Client: A tyrosine on a loop stands out at this site on the target, an HNH nuclease domain-containing protein from Bacillaceae.

The target sequence is: MKLLNPIPKPKHKRRVPKRGNATRITQAVRNEVLNRSESRCERCGRTRAYAFEMAHLINASQGGRGDDPANVVLLCGPSVNTGTCHNFADYTAKGREWRRKKHEELKRYYG

The starting minibinder, 64 residues long, is: MSPDFIDFLARMYDAYQRGEQFIPDEDDVREYARRNPEDYRLVMGTEEAFRRFMDRFFRELRAQ

Folding the sequences together gives this model.
């Protein structure tokens, strides 16, 4: 299956904005989060959703680590949909508080 | 709609056609949404909208 556009363009990593290596979610962290969550949303517990997304608890823009499983959760999405936990976490004051509390919880879990 | 966003949508669609999950990192999702705010909302808002858009997109692509 092939993507087309009217002008051939390279599809390589230079077209994606760069992030620091410490903030990119590593494969090891992705695997740990999927195992820890049992592939369920880590806020509402649902096992089925249109989308699931890996989310930083401390934002990458604030230096939040992607190589620390205490800083990454699996949330139902997409984040543009009201009613999803990713939307809640991104766009509400209660979601910001939830992220802070979840981060503290996971730090204790990993000790 | 940017080529990077189309590639992202195609990879998601392909995974879903195989019955697999496609679980992106939020920072990539945020960047696509930031660069394509109206298109992202229209396409990614519901599973039905996404499937309808991608079915049409690939149908038109194959007709070329």
């Amino acid at each position: 299956m092939k993507l087309l556009n009217p002008i051939p363009k390279p599809k390589h990593k230079r077209r994606v904005p760069k992030r620091g290596n410490a903030t990119r979610i590593t494969q090891a962290v992705r695997n740990e989060v999927l195992n820890r969550s049992e592939s369920r949303c880590e806020r509402c517990g649902r096992t089925r959703a249109y989308a699931f997304e890996m989310a930083h608890l401390i934002n990458a823009s604030q230096g939040g680590r992607g190589d620390d499983p205490a800083n990454v959760v699996l949330l139902c999405g997409p984040s543009v949909n009201t009613g999803t936990c990713h939307n809640f976490a991104d766009y509400t004051a209660k979601g910001r508080e939830w992220r802070r509390k979840k981060h503290e919880e996971l730090k204790r879990y990993y000790g | 709609m940017s080529p990077d966003f189309i590639d992202f949508l195609a990879r998601m669609y392909d995974a879903y056609q195989r019955g697999e999950q496609f679980i992106p990192d939020e920072d990539d999702v945020r960047e696509y949404a930031r660069r394509n705010p109206e298109d992202y909302r229209l396409v990614m808002g519901t599973e039905e909208a996404f499937r309808r858009f991608m079915d049409r997109f690939f149908r038109e692509l194959r007709a070329q």

How are changes to the binder judged?

Consultant: Each effect comes from a computer model's rating of a predicted interface, so neither structures nor outcomes are measured. Every variant is built on and compared with the reference, the best design so far. Your tyrosine is the target's Tyr50, just ahead of a strand running from Ala51 to His56.

Client: Binder Glu47, in the fourth helix, rests against that tyrosine. What does E47D do?

Consultant: Computed binding goes down, and the binder can no longer be placed reliably. Aspartate keeps the charge but is one carbon shorter, so reach may matter here.

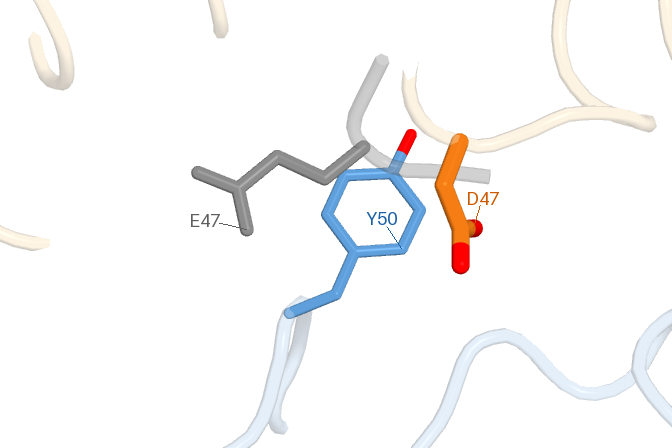
E47D is overlaid on the reference pose near target Tyr50, with the old side chain gray, the new one orange and the target blue. The close-ups each come from a single predicted structure, whose polar contacts are dashed; the text goes by what most predictions agree on, which may be fewer bonds.

Client: Binder Glu26, in the second helix, lies along target Met54, Ala55 and His56, hydrogen-bonding to Met54, His56 and His86, close to the like-charged Asp90. What about E26Q?

Consultant: It is predicted to be tolerated, and the reference stays. The binder shifts: Gln26 touches only target Glu53, while binder Phe22 gains a backbone bond to target Phe52. New contacts may offset the lost ones.

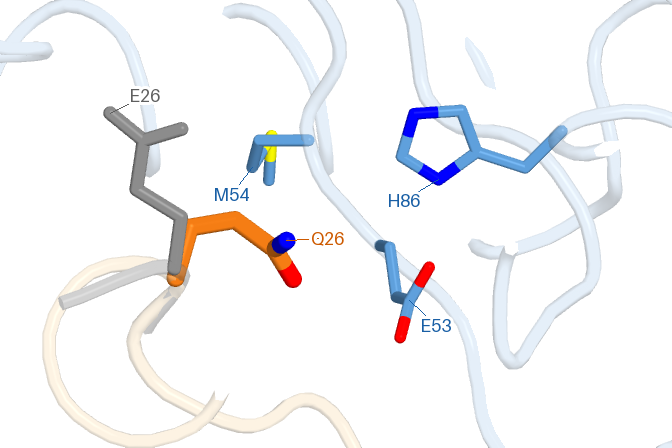
E26Q is shown with target Glu53, Met54 and His86, the old binder overlaid on the new pose.

Client: And E26F, putting a ring in place of that histidine-bonding glutamate?

Consultant: Computed binding goes down sharply, with no dependable placement. Phenylalanine is probably too bulky and nonpolar for this polar spot.

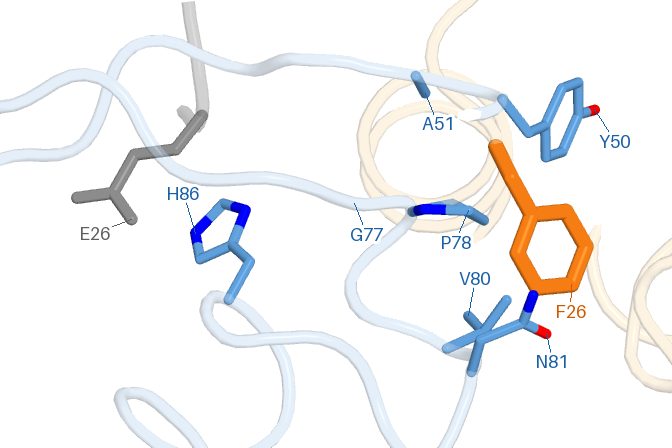
E26F is overlaid on the reference pose, with target Tyr50, Pro78, Val80 and His86.

Client: Suppose E26Y replaces the same glutamate, alongside P3G in the first helix, where binder Pro3 has no lasting target contact?

Consultant: The pair is predicted to be very damaging, and the complex is again uncertain. That fits a ring being unwelcome at position 26, though glycine could contribute.

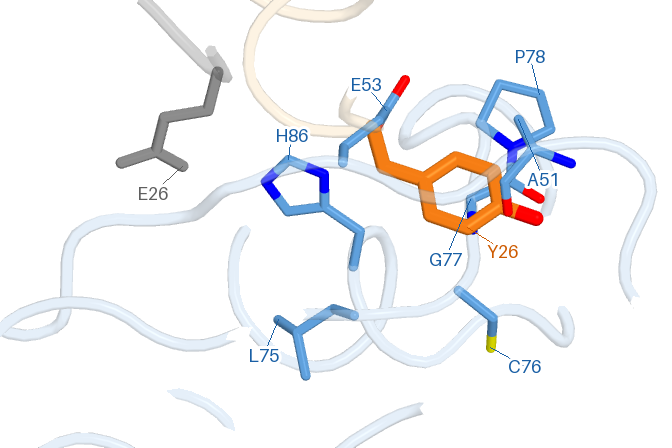
E26Y is overlaid on the reference pose, with target Glu53, Pro78 and His86.

Client: What if E26D shortens that glutamate beside the target's histidines?

Consultant: Computed binding goes up greatly, and this becomes the reference. In a shifted pose, Asp26 keeps the hydrogen bonds to target Met54 and His56, loses the one to His86, and no longer sits close to Asp90. The shorter acid plausibly anchors the binder with less repulsion.

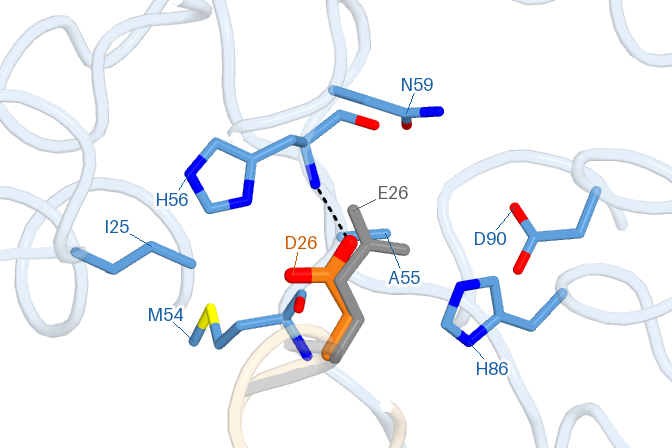
E26D is shown with target Met54, Ala55, His56, His86 and Asp90.

Client: Binder Met12, in the first helix, leans on target Tyr50, and binder Asp28, in the second, forms a salt bridge with target Arg24. How does M12G with D28S fare?

Consultant: Computed binding goes down steeply, leaving no trustworthy pose. Glycine removes a side chain from the tyrosine and may loosen the helix, while serine gives up the charge. Either could be responsible.

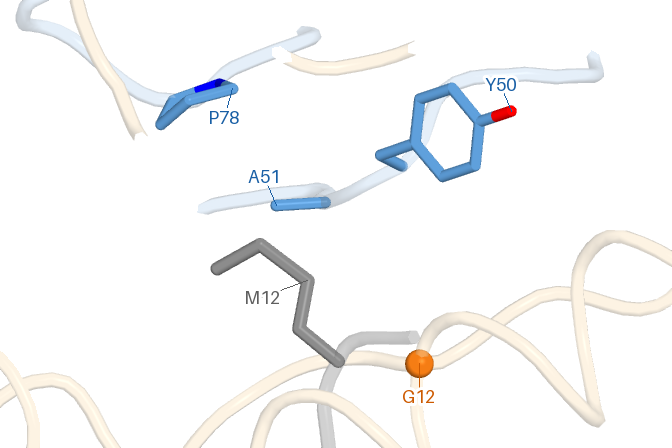
M12G is shown with target Tyr50, Ala51 and Pro78.

Client: Binder Tyr16, in the first helix, covers target Arg48, Ala49 and Tyr50. Pro24, in the binder's strand, touches target Glu53 and bonds to the backbone of Met54. What about Y16E with P24W?

Consultant: Together they are predicted to be highly damaging. Trp24 makes backbone bonds to target Phe52 and Met54, but Glu16 holds no steady contact. Losing the ring against the target loop is a likely cost, although tryptophan's bulk may also matter.

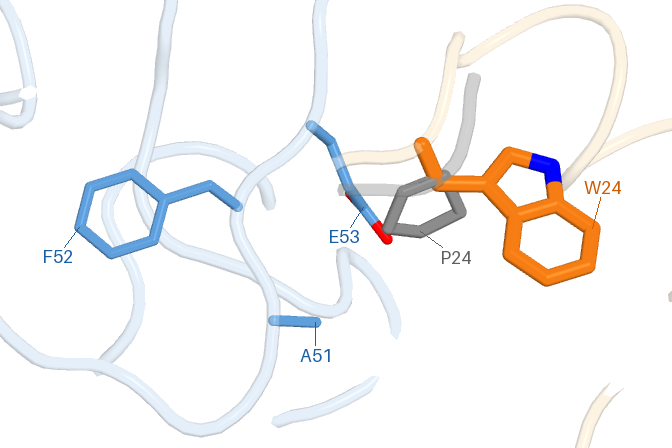
P24W is shown with target Ala51, Phe52 and Glu53.

Client: Gln21, in a binder loop, hydrogen-bonds to the backbone of target Ser39 and touches Phe52. What happens with Q21P?

Consultant: Computed binding goes far down. Proline still meets Phe52 but cannot donate the hydrogen bond, and salt bridges to target Arg30 and Asp90 disappear. Its rigid ring may disturb the approach to the binder's strand.

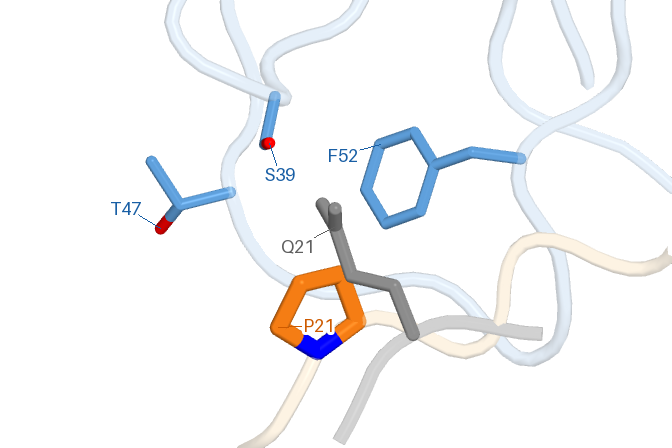
Q21P is shown with target Ser39, Thr47 and Phe52.

Client: Met44, in another binder loop, only grazes target Val80 and Asn81. And M44R?

Consultant: It is predicted to be strongly advantageous, and joins E26D in the reference. Arg44 itself just brushes the same residues, so its own contacts don't explain the gain. The effect may be indirect: binder Gln21 now bonds to target Thr47, binder Arg30 to target Tyr91, and binder Asp26 pairs with target Arg24.

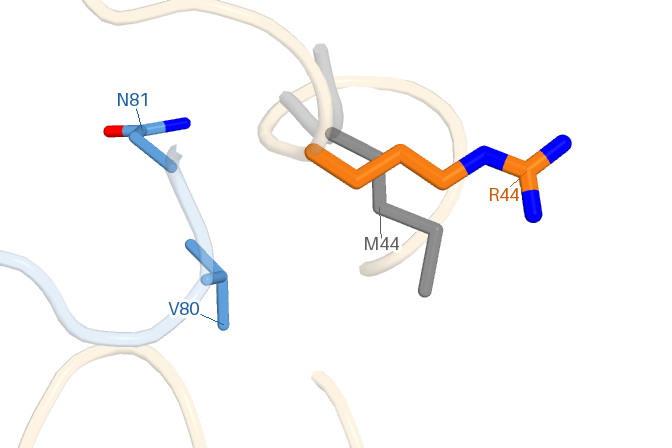
M44R is shown with target Val80 and Asn81, the old binder overlaid on the new pose.

Client: Binder Pro24 now touches target Glu53 and bonds through its backbone to target Arg30. Binder Ala33, in the second helix, has no consistent contact. What do P24V and A33F do?

Consultant: Computed binding goes up, and both are carried forward. Val24 pairs its backbone with target Phe52 and Met54, and Phe33 settles against target Val80. Valine suits a strand and supplies the amide hydrogen that proline lacks, while phenylalanine adds nonpolar reach. Either or both may account for the gain.

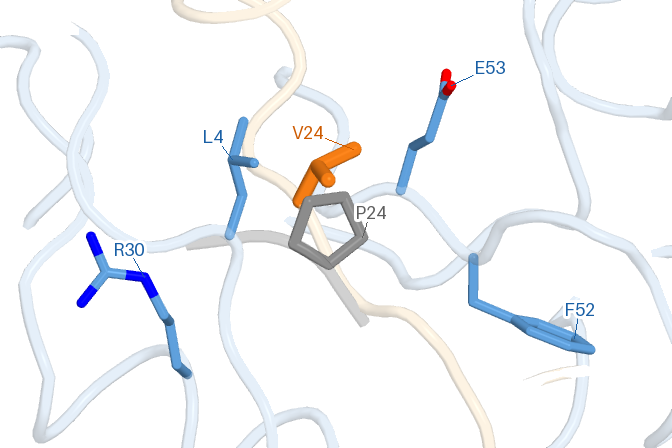
P24V is shown with target Leu4, Arg30, Phe52 and Glu53.

Client: Binder Tyr16 hydrogen-bonds to target Arg48 while covering that loop, and the binder's own Met54, in the fourth helix, touches target Tyr50. What about Y16L with M54E?

Consultant: This variant is predicted to be severely damaging. Leu16 reaches only Tyr50, and Glu54 touches and hydrogen-bonds to it. The lost grip on Arg48 and Ala49, a charge in largely nonpolar surroundings, or both could outweigh that bond.

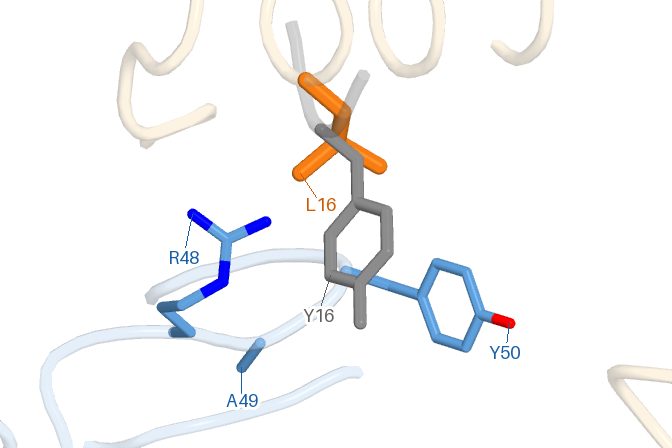
Y16L is shown with target Arg48, Ala49 and Tyr50.

Client: Binder Val29, in the second helix, skims target Glu53 and Ser79. How does V29R do?

Consultant: Computed binding goes down. Arg29 forms a salt bridge with Glu53 and a hydrogen bond with Ser79, but binder Asp26 loses its packing against target Met54 and its bond to the His56 backbone, and nears Asp90. The long side chain seems to unseat a more valuable anchor.

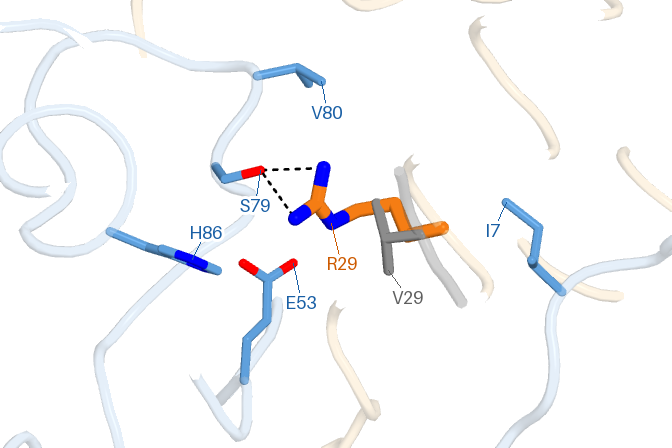
V29R is shown with target Glu53, Ser79 and His86.

Client: Gly45, in a binder loop, bonds through its backbone to target Asn81 and Thr82. What does G45S do?

Consultant: Computed binding is essentially unchanged, and the reference keeps glycine. Serine makes the same bonds, presumably because they need only the backbone.

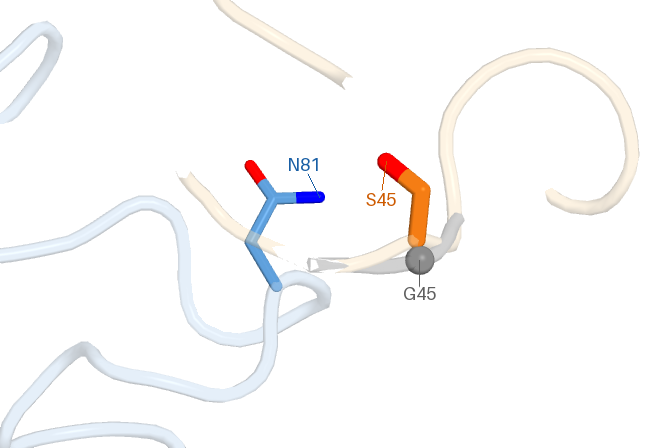
G45S is shown with target Asn81.

Client: Ile23, in the binder's strand, nestles among target Met1, Leu34 and Met54, while binder loop residue Thr46 hardly reaches target Asn81 and Thr82. And I23R with T46L?

Consultant: Computed binding goes down heavily, and no convincing arrangement emerges. Pushing a charge into that hydrophobic patch is the likelier cause, but the leucine cannot be excluded.

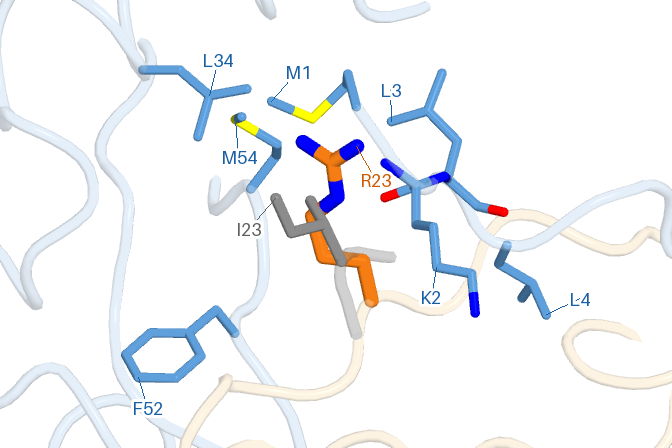
I23R is overlaid on the reference pose, with target Met1, Leu34, Phe52 and Met54.

Client: Back at binder Val29, with its light touch on target Glu53 and Ser79, what about V29L?

Consultant: Leucine is predicted to be tolerated, and the reference is retained. It makes only glancing contact with target Glu53 and Pro78, and unlike arginine appears to leave the bonds of binder Asp26 intact.

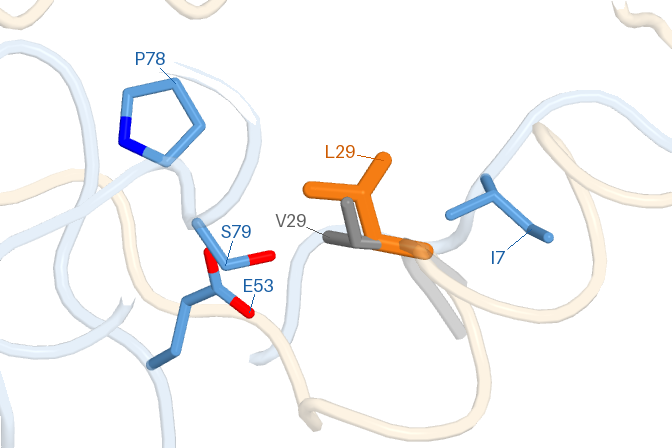
V29L is shown with target Glu53, Pro78 and Ser79.

Client: Binder Phe33 sits on target Val80, and binder Met54 on target Tyr50. What follows from F33V with M54H?

Consultant: Computed binding goes down a long way. Val33 loses the contact, and although His54 still meets Tyr50, binder Tyr13 no longer does. Weaker nonpolar packing at either site could explain it.

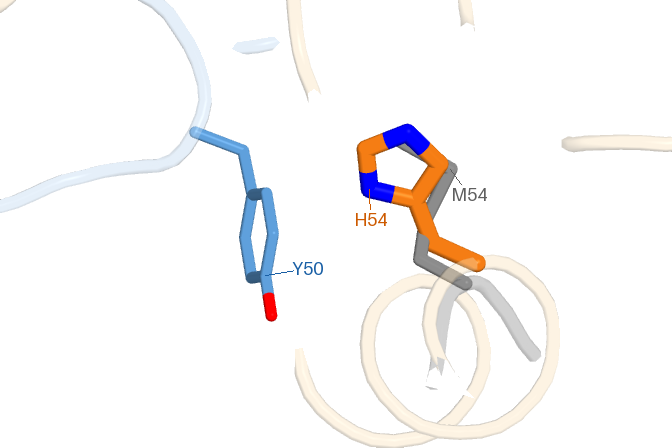
M54H is shown with target Tyr50.

Client: Which design comes out best overall?

Consultant: The one carrying P24V, E26D, A33F and M44R, with a confidently modelled interface and computed binding far above the start.

Its sequence is: MSPDFIDFLARMYDAYQRGEQFIVDDDDVREYFRRNPEDYRLVRGTEEAFRRFMDRFFRELRAQ

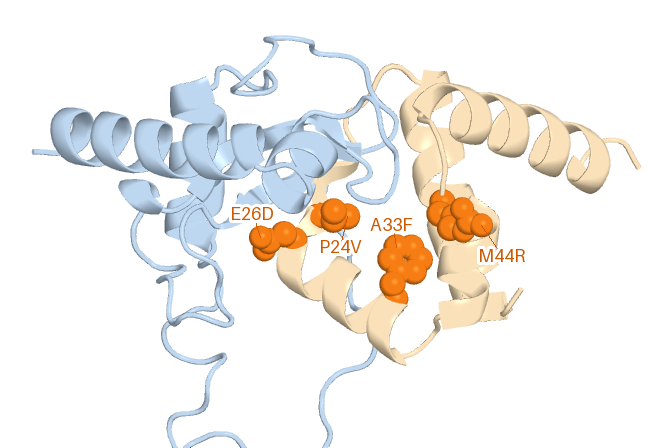
The whole final complex shows the target in pale blue and the binder in pale orange, with side chains that differ from the start as orange spheres.

Client: So what does this target want from a binder?

Consultant: The predictions favor a binder strand whose Phe22 and Val24 pair with the target's backbone at Phe52 and Met54, with hydrophobic Ile23 between them. Flanking that strand, they favor a hydrogen-bond donor at 21 and a short acid at 26, facing target His56.

They also favor surrounding target Tyr50 with aromatic and nonpolar side chains, including binder Met12, Tyr16, Phe50 and Met54, and covering target Val80 with a ring at 33, though that evidence comes from contacts and paired changes. Glutamate is preferred to aspartate at binder position 47, and arginine to methionine at 44, the latter for unclear reasons. Leucine at 29 and serine at 45 are neutral.

In the binder, they argue against rings at 26, proline at 21, arginine at 29 and, less certainly, charge at 23 or thinner packing around target Tyr50. A new polar contact may not repay the loss of established ones.